Q: What are the target and the starting design, and how do they sit together?

A: The target is a sporulation protein from Paenibacillus psychroresistens, possibly just one domain of it, and the design is a 64-residue minibinder. Every structure and outcome here is computed, with no experimental confirmation.

Target: MNVQQTVVPTLLPSISPSPTLTPSPAPDTSKVVMENEAFRIFEPAPNAEVGTTFTVKGQARVFEAAFSYSFEDGHKVLSEGNVKAAAGAPEWADFEYTVTYEKPSNPVGALIIFEKSAKDGASTNQLMIPLKFNPDIIEPLQ

Starting binder: QNFYFSKGASVEDYLYFRDLIQELKKQGLSEEKVRDLEFALDIYRMLGDKEGFIEYFKSVIKQQ

Predicted structure:
Amino acid sequence: MNVQQTVVPTLLPSISPSPTLTPSPAPDTSKVVMENEAFRIFEPAPNAEVGTTFTVKGQARVFEAAFSYSFEDGHKVLSEGNVKAAAGAPEWADFEYTVTYEKPSNPVGALIIFEKSAKDGASTNQLMIPLKFNPDIIEPLQ
Amino acid sequence: QNFYFSKGASVEDYLYFRDLIQELKKQGLSEEKVRDLEFALDIYRMLGDKEGFIEYFKSVIKQQ
């Protein structure tokens, strides 16, 4: 009469360890001291006193993982260079590098972090971190 | 709010010192000292450290 029976009970419990549904890399932003659309800075913090060598740590989301910095005291560029993060945009990727400088002429300075446009070299996404120098290293020169 | 950007010196204080620096320039303060004070004004404003700027300003002026 009624052939209502159609299905083999399946059994596949979805016991798949649904672990694959949880691989989300959560960026730790609890230590971010400055940020914009391209950079998250972990150190140095604004107003930090920096010695003649200091570490810059953070995350970047920049084209080809490449960005630049300039460290200035208002008279001159004390240090500048190009940096590679661990990966390029659209991912946020870690970077860490060292700035070494000498003979600042002012008690305060600025660390400027930016991208260069591939088209014309113009600076974009600029982030400026105000910093202090150790008074003992300031050179009162002309 | 981003504390690092919103904690600067008041706009009134910034304009007062900017105008004072220009007046000192008219009175003969060297271009080098003018650049130093203008840079420091911007940086100390970002830091929200009016007293630090005032101390620096006094030291520059007293160097004669």

The binder's second helix lies across target strands and loops. Its E32 rests against the target's H75, and its D36 hydrogen-bonds to H75 and N106. Its F39 covers the target's D73, G74 and V108 through A110, while its I43, Y44, M46 and L47 spread over the target's V108, M128, P130 and N47. From the third helix, Y56 meets the target's N106 and P107.

Q: Are the replacements Y4H, F5W, Y44F and L47F, taken together, harmful or helpful to the complex?

A: Harmful, the prediction says, and the candidate has no reliable pose. Originally, the binder's loop residues Y4 and F5 touch the target's P46 and M34, Y44 touches its V108, and L47 its N47 and P130. With all of these changing together, none can be singled out.

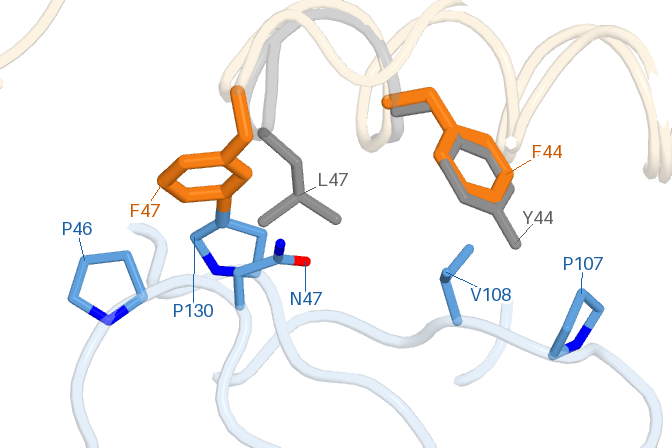
Binder replacements L47F and Y44F near target N47, V108 and P130, with old side chains gray, new ones orange and target residues blue. The close-ups each come from a single predicted structure, whose polar contacts are dashed; the text follows the consensus of the predictions, so the two can differ.

Q: Does D36T do anything to binding at all?

A: Yes, it is predicted to weaken it greatly, leaving no dependable pose. The aspartate hydrogen-bonds to the target's H75 and N106. Threonine is uncharged and branched, and may be unable to replace those bonds in this sequence.

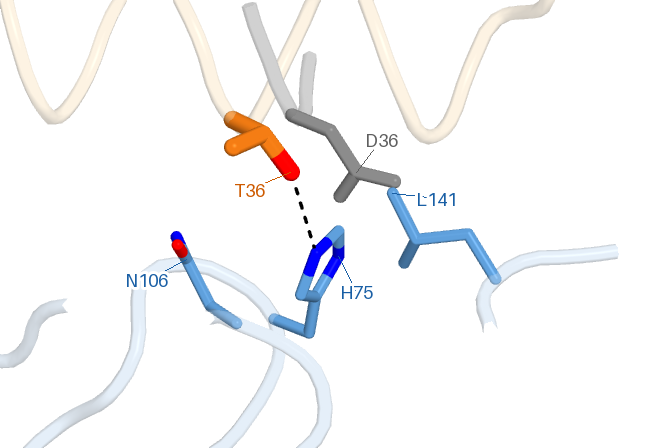
Binder D36T beside target H75, N106 and L141.

Q: True or false: with M46Q, the binder no longer binds as well as the parent sequence, the best design so far.

A: False; it is expected to bind about as well. Methionine lies against the target's M128 and P130, whereas polar glutamine only grazes M128. Small gains elsewhere may compensate, or this contact may matter little. The parent sequence stays.

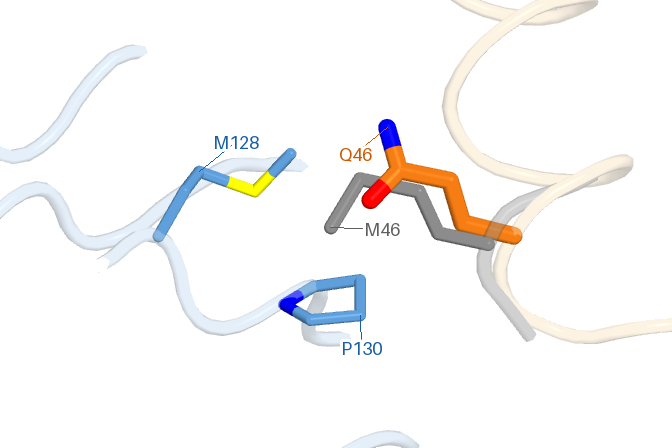
Binder M46Q beside target M128 and P130.

Q: Is the K33H variant worth synthesizing if my goal is tighter binding?

A: Yes, likely worth it: predicted binding improves, and it becomes the parent sequence. The lysine, on the second helix, has no steady partner. Histidine brushes the target's terminal Q142, and the binder's D36 settles against the target's N106. Such light contacts do not fully explain the gain.

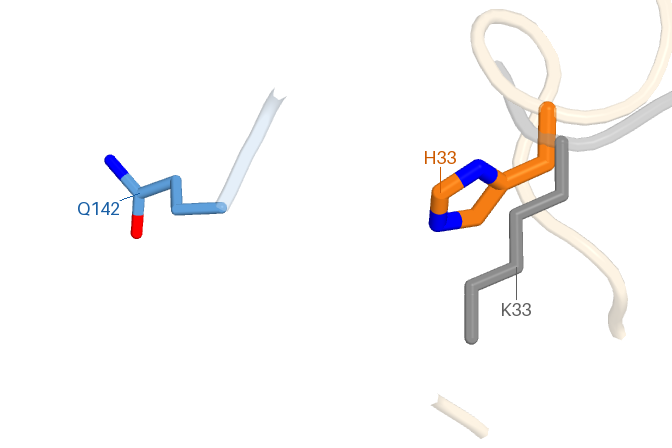
Binder K33H beside target Q142.

Q: Claim: the D36Q variant and the parent sequence bind about equally. True or false?

A: False; the variant is predicted to bind far worse, with no trustworthy pose. Aspartate sits against the target's N106 and hydrogen-bonds to it. Glutamine can also form hydrogen bonds, but may be too long for this spot.

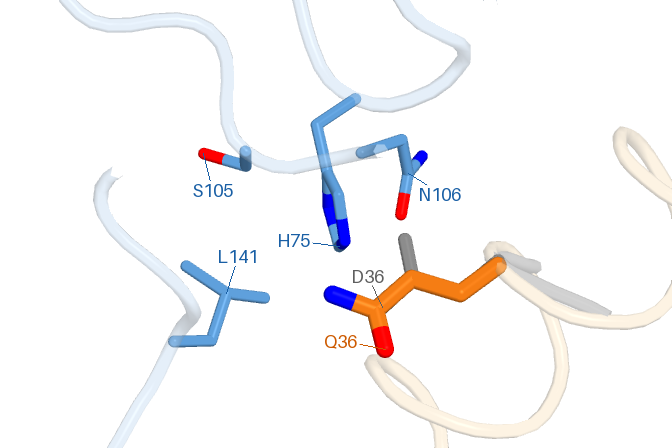
Binder D36Q, overlaid on the parent pose, near target H75, N106 and L141.

Q: How is binding affected by I43Y?

A: Very negatively, by prediction, and no convincing complex forms. Isoleucine nestles against the target's nonpolar V108 and P130. A large ring tipped with a hydroxyl probably cannot fit there.

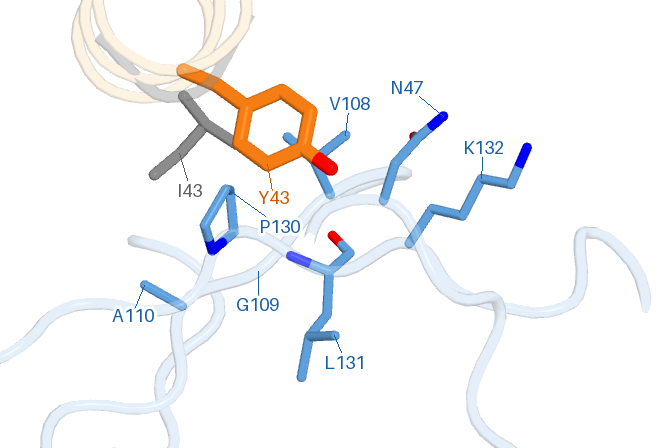
Binder I43Y, overlaid on the parent pose, near target V108, A110 and P130.

Q: Is Y56R harmful or helpful?

A: Very harmful in the prediction, which leaves the pose uncertain. Tyrosine lays its ring on the target's P107 and hydrogen-bonds to N106. Flexible, charged arginine is probably a poor substitute for an aromatic face against proline.

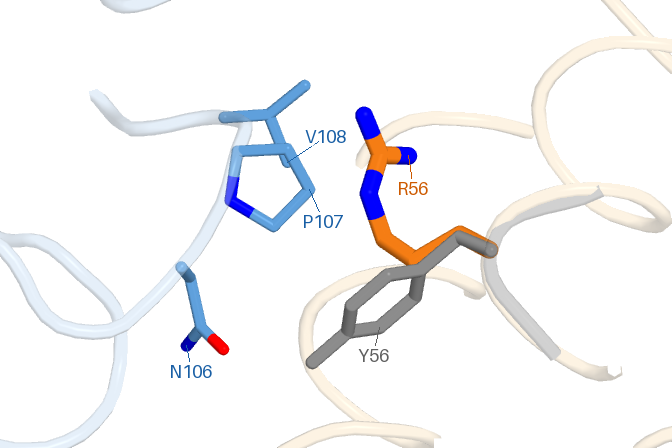
Binder Y56R, overlaid on the parent pose, near target N106 and P107.

Q: Do Q1N, Y4R, E32D and F39W together do anything to binding?

A: Yes, they weaken predicted binding. At the binder's tip, N1 grazes the target's L127 and M128 instead of Q126, and R4 loses a faint contact with M34. The shorter D32 keeps the target's L141 but drops H75. W39 reaches the target's E72 but gives up V108. Any of these could contribute.

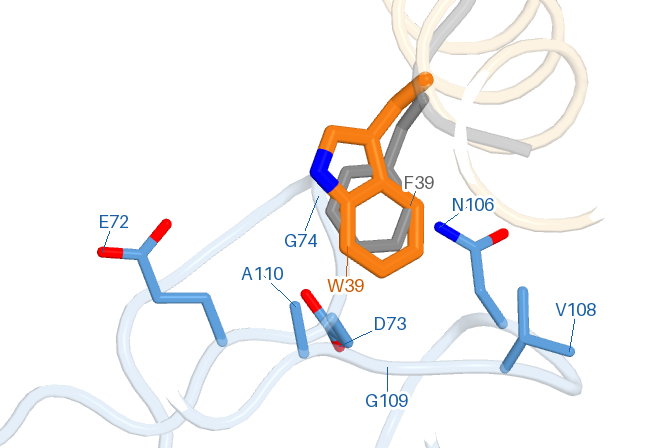
Binder F39W near target E72, D73, G74 and V108 through A110.

Q: True or false: with Y56N, the binder no longer binds as well as the parent sequence.

A: True; it is predicted to bind far less well and has no settled pose. Asparagine is polar, but likely too short to reproduce tyrosine's bond to the target's N106 or to cover P107.

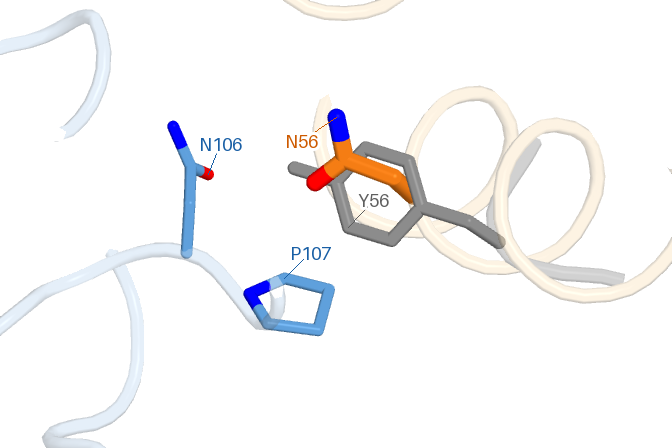
Binder Y56N beside target N106 and P107.

Q: Is D36T worth synthesizing on the present parent sequence, which carries H33?

A: Yes, likely worth it: predicted binding is far better, and this becomes the parent sequence. Where aspartate engages the target's N106, threonine lies against H75 and L141, with a backbone hydrogen bond to N106. The binder's H33 now rests on L141 too. The same replacement fares very badly alongside K33, so its effect depends on position 33. Plausibly, histidine and threonine together make a better seat for the target's leucine.

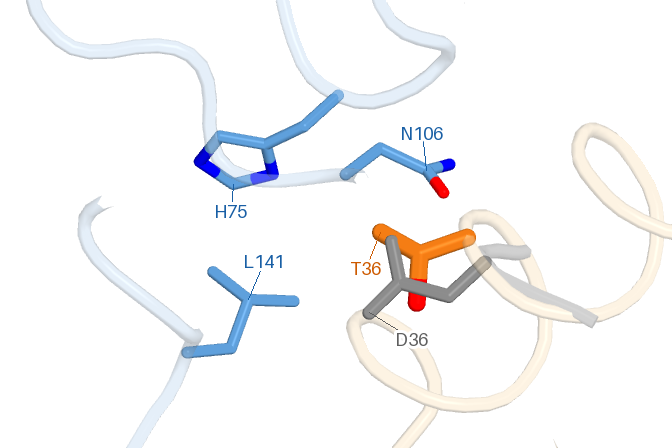
Binder D36T beside target H75, N106 and L141.

Q: Claim: a variant with L24A, E32D, E38Q and L47I binds about as well as the parent sequence. True or false?

A: False; it is predicted to bind better, and all four are carried forward. Binder positions 24 and 38 have no steady target contact before or after. D32 only skims the target's H75 and L141, where glutamate lies against H75, and I47 keeps leucine's partners, the target's N47 and P130. The binder's H33 gains a hydrogen bond to the target's L141 backbone, and T36 presses against N106. No single replacement can take the credit.

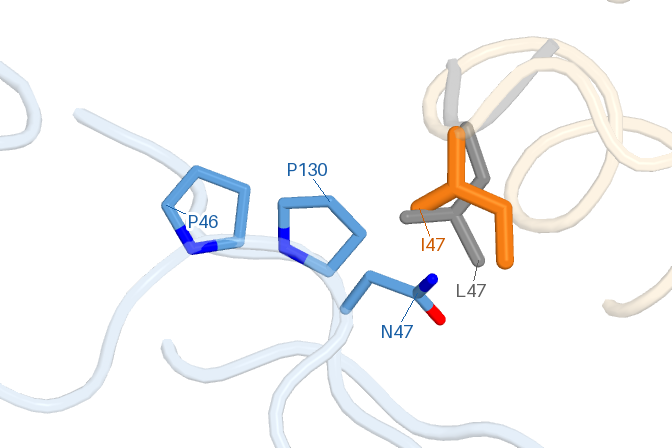
Binder L47I beside target P46, N47 and P130.

Q: How is binding affected by Y56V?

A: Predicted binding falls sharply, and no reliable pose remains. Tyrosine here covers the target's N106 and P107. Valine is nonpolar but short, so together with the arginine and asparagine results, this suggests the ring's reach and flat face matter.

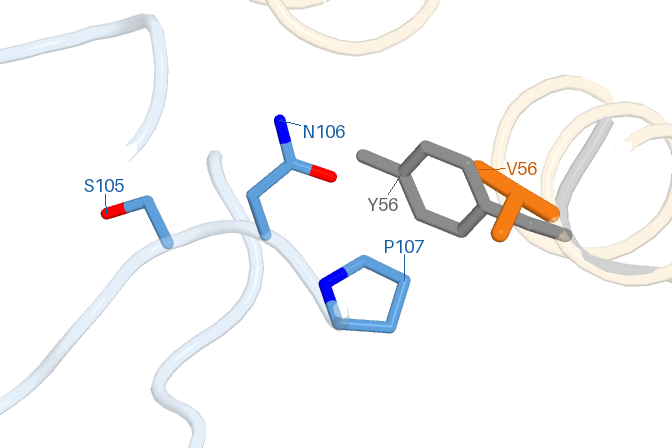
Binder Y56V, overlaid on the parent pose, near target S105, N106 and P107.

Q: Is D32P harmful or helpful?

A: Very harmful, as modelled. Aspartate lightly touches the target's H75 and L141, and proline only L141. The binder's H33 loses its bond to the L141 backbone, and Y44 leaves the target's P107. Proline's rigid backbone may disturb the beginning of the helix.

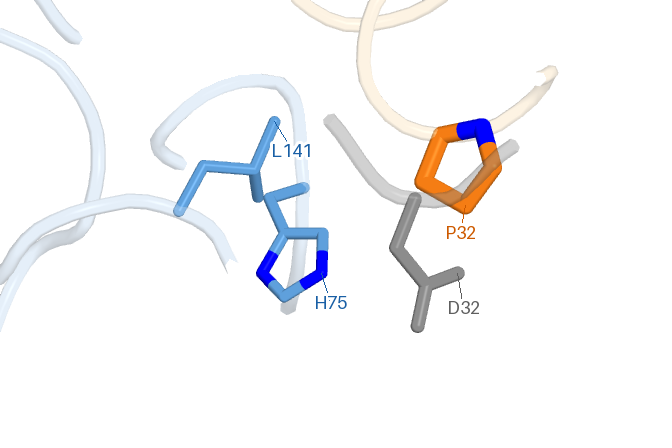
Binder D32P beside target H75 and L141.

Q: Does F39R do anything to binding?

A: Yes, it greatly weakens predicted binding. Phenylalanine covers the target's D73, G74, G109 and A110. Arginine instead forms a salt bridge with the target's E72, the pose shifts, and the binder's T36 loses its hold on N106. The charge pair apparently cannot replace a ring lying on that glycine-rich surface.

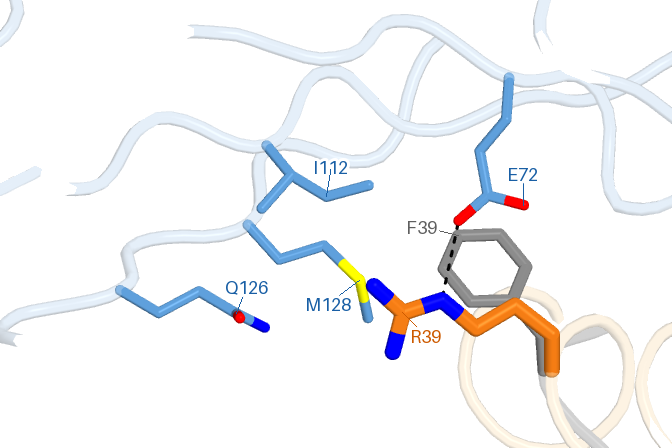
Binder F39R near target E72, I112 and M128, with the old binder overlaid on the new pose.

Q: True or false: with D32Y, H33F, F39N and A40R, the binder no longer binds as well as the parent sequence.

A: True; predicted binding is far worse, with no credible pose. F33 cannot form histidine's side-chain bond to the target's L141, and N39 lacks the ring that covers G74 and G109. Y32 and R40 add bulk where small residues skim the target's H75 and N106, respectively. The individual effects cannot be separated.

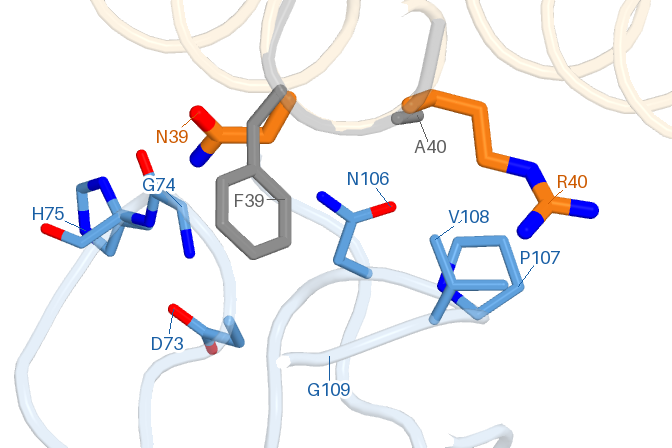
Binder F39N and A40R, overlaid on the parent pose, near target G74, N106 and V108.

Q: Is a variant with D32W, R35M, F39I and I47V worth synthesizing?

A: No, it is expected to bind far worse and finds no clear pose. Binder positions 32 and 35 change where they lightly touch the target's H75. I39 removes the flat ring over the target's glycines, and V47 shortens the side chain meeting its N47 and P130. Losing the ring is a plausible but unisolated cause.

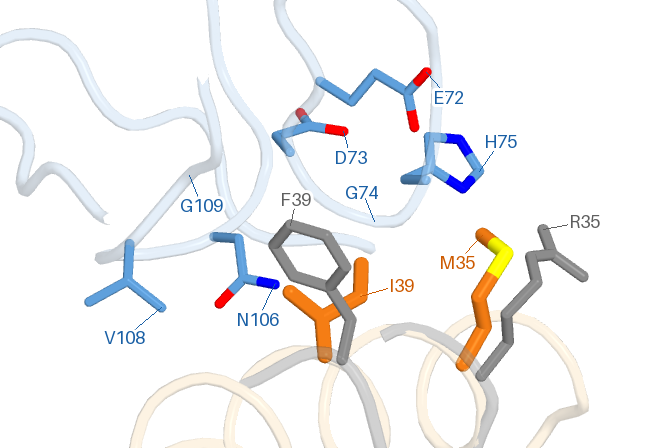
Binder F39I and R35M, overlaid on the parent pose, near target G74, H75 and G109.

Q: Claim: a variant with T36E, F39Y, D42E and I43P binds about as well as the parent sequence. True or false?

A: False; it is predicted to bind far worse, with no definite pose. The binder's D42 has no steady partner, but E36 brings length and charge to the target's N106 and L141, and Y39 adds a hydroxyl over the glycine patch. P43 replaces the contact with the target's V108 and P130 and could kink the helix. The blame cannot be apportioned.

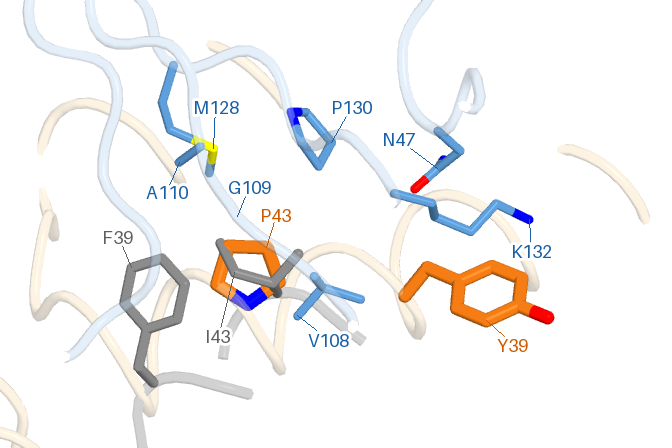
Binder I43P and F39Y near target V108, G109, A110 and P130.

Q: How is binding affected by I47Y?

A: Very negatively, according to the prediction, and the pose is unresolved. Isoleucine fits against the target's N47 and P130, where an aromatic ring may be too bulky. The earlier candidate containing L47F is consistent with that reading.

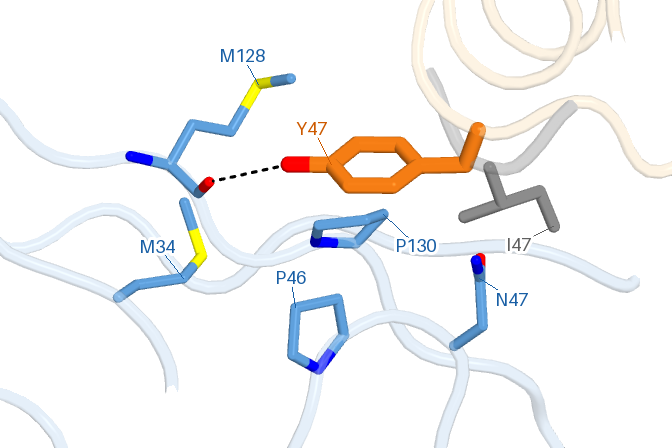
Binder I47Y near target P46, N47 and P130.

Q: Is R35I harmful or helpful?

A: Neither; the prediction is roughly neutral, and the parent sequence stays. Arginine grazes the target's G74 and H75, and isoleucine only G74, suggesting a peripheral position. The binder's Y56 gains a hydrogen bond to the target's N106, while H33 loses its bond to L141.

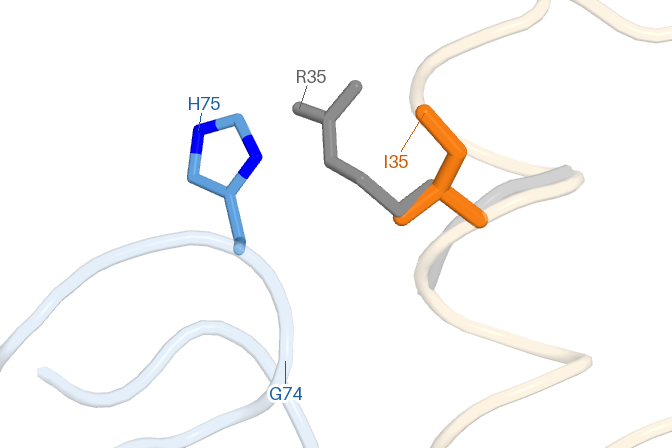
Binder R35I beside target G74 and H75.

Q: Which design is best overall?

A: The one carrying L24A, E32D, K33H, D36T, E38Q and L47I. It is predicted to bind far better than the start, with a confidently modelled interface.

Final binder: QNFYFSKGASVEDYLYFRDLIQEAKKQGLSEDHVRTLQFALDIYRMIGDKEGFIEYFKSVIKQQ

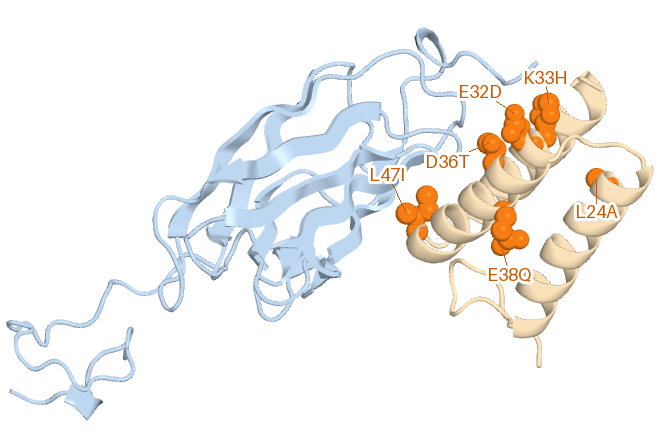
The final complex, with the target pale blue, the binder pale orange and side chains differing from the start as orange spheres.

Q: What does this target want from a binder?

A: The predictions favor phenylalanine at binder position 39, over the target's G74, G109 and A110, and medium-sized aliphatic side chains at 43 and 47, around its P130. They favor tyrosine at 56, against the target's N106 and P107, with the binder's Y44 nearby on P107 and V108. They also favor histidine at 33 paired with threonine at 36, holding the target's L141 and N106, while the binder's Q63 also bonds to the L141 backbone. Binder positions 35 and 46 look more tolerant.

The predictions disfavor tyrosine at 43 or 47, losing the ring at 39 or 56, glutamine at 36 and proline at 32. They also disfavor threonine at 36 while lysine remains at 33, so neighboring positions are best judged together.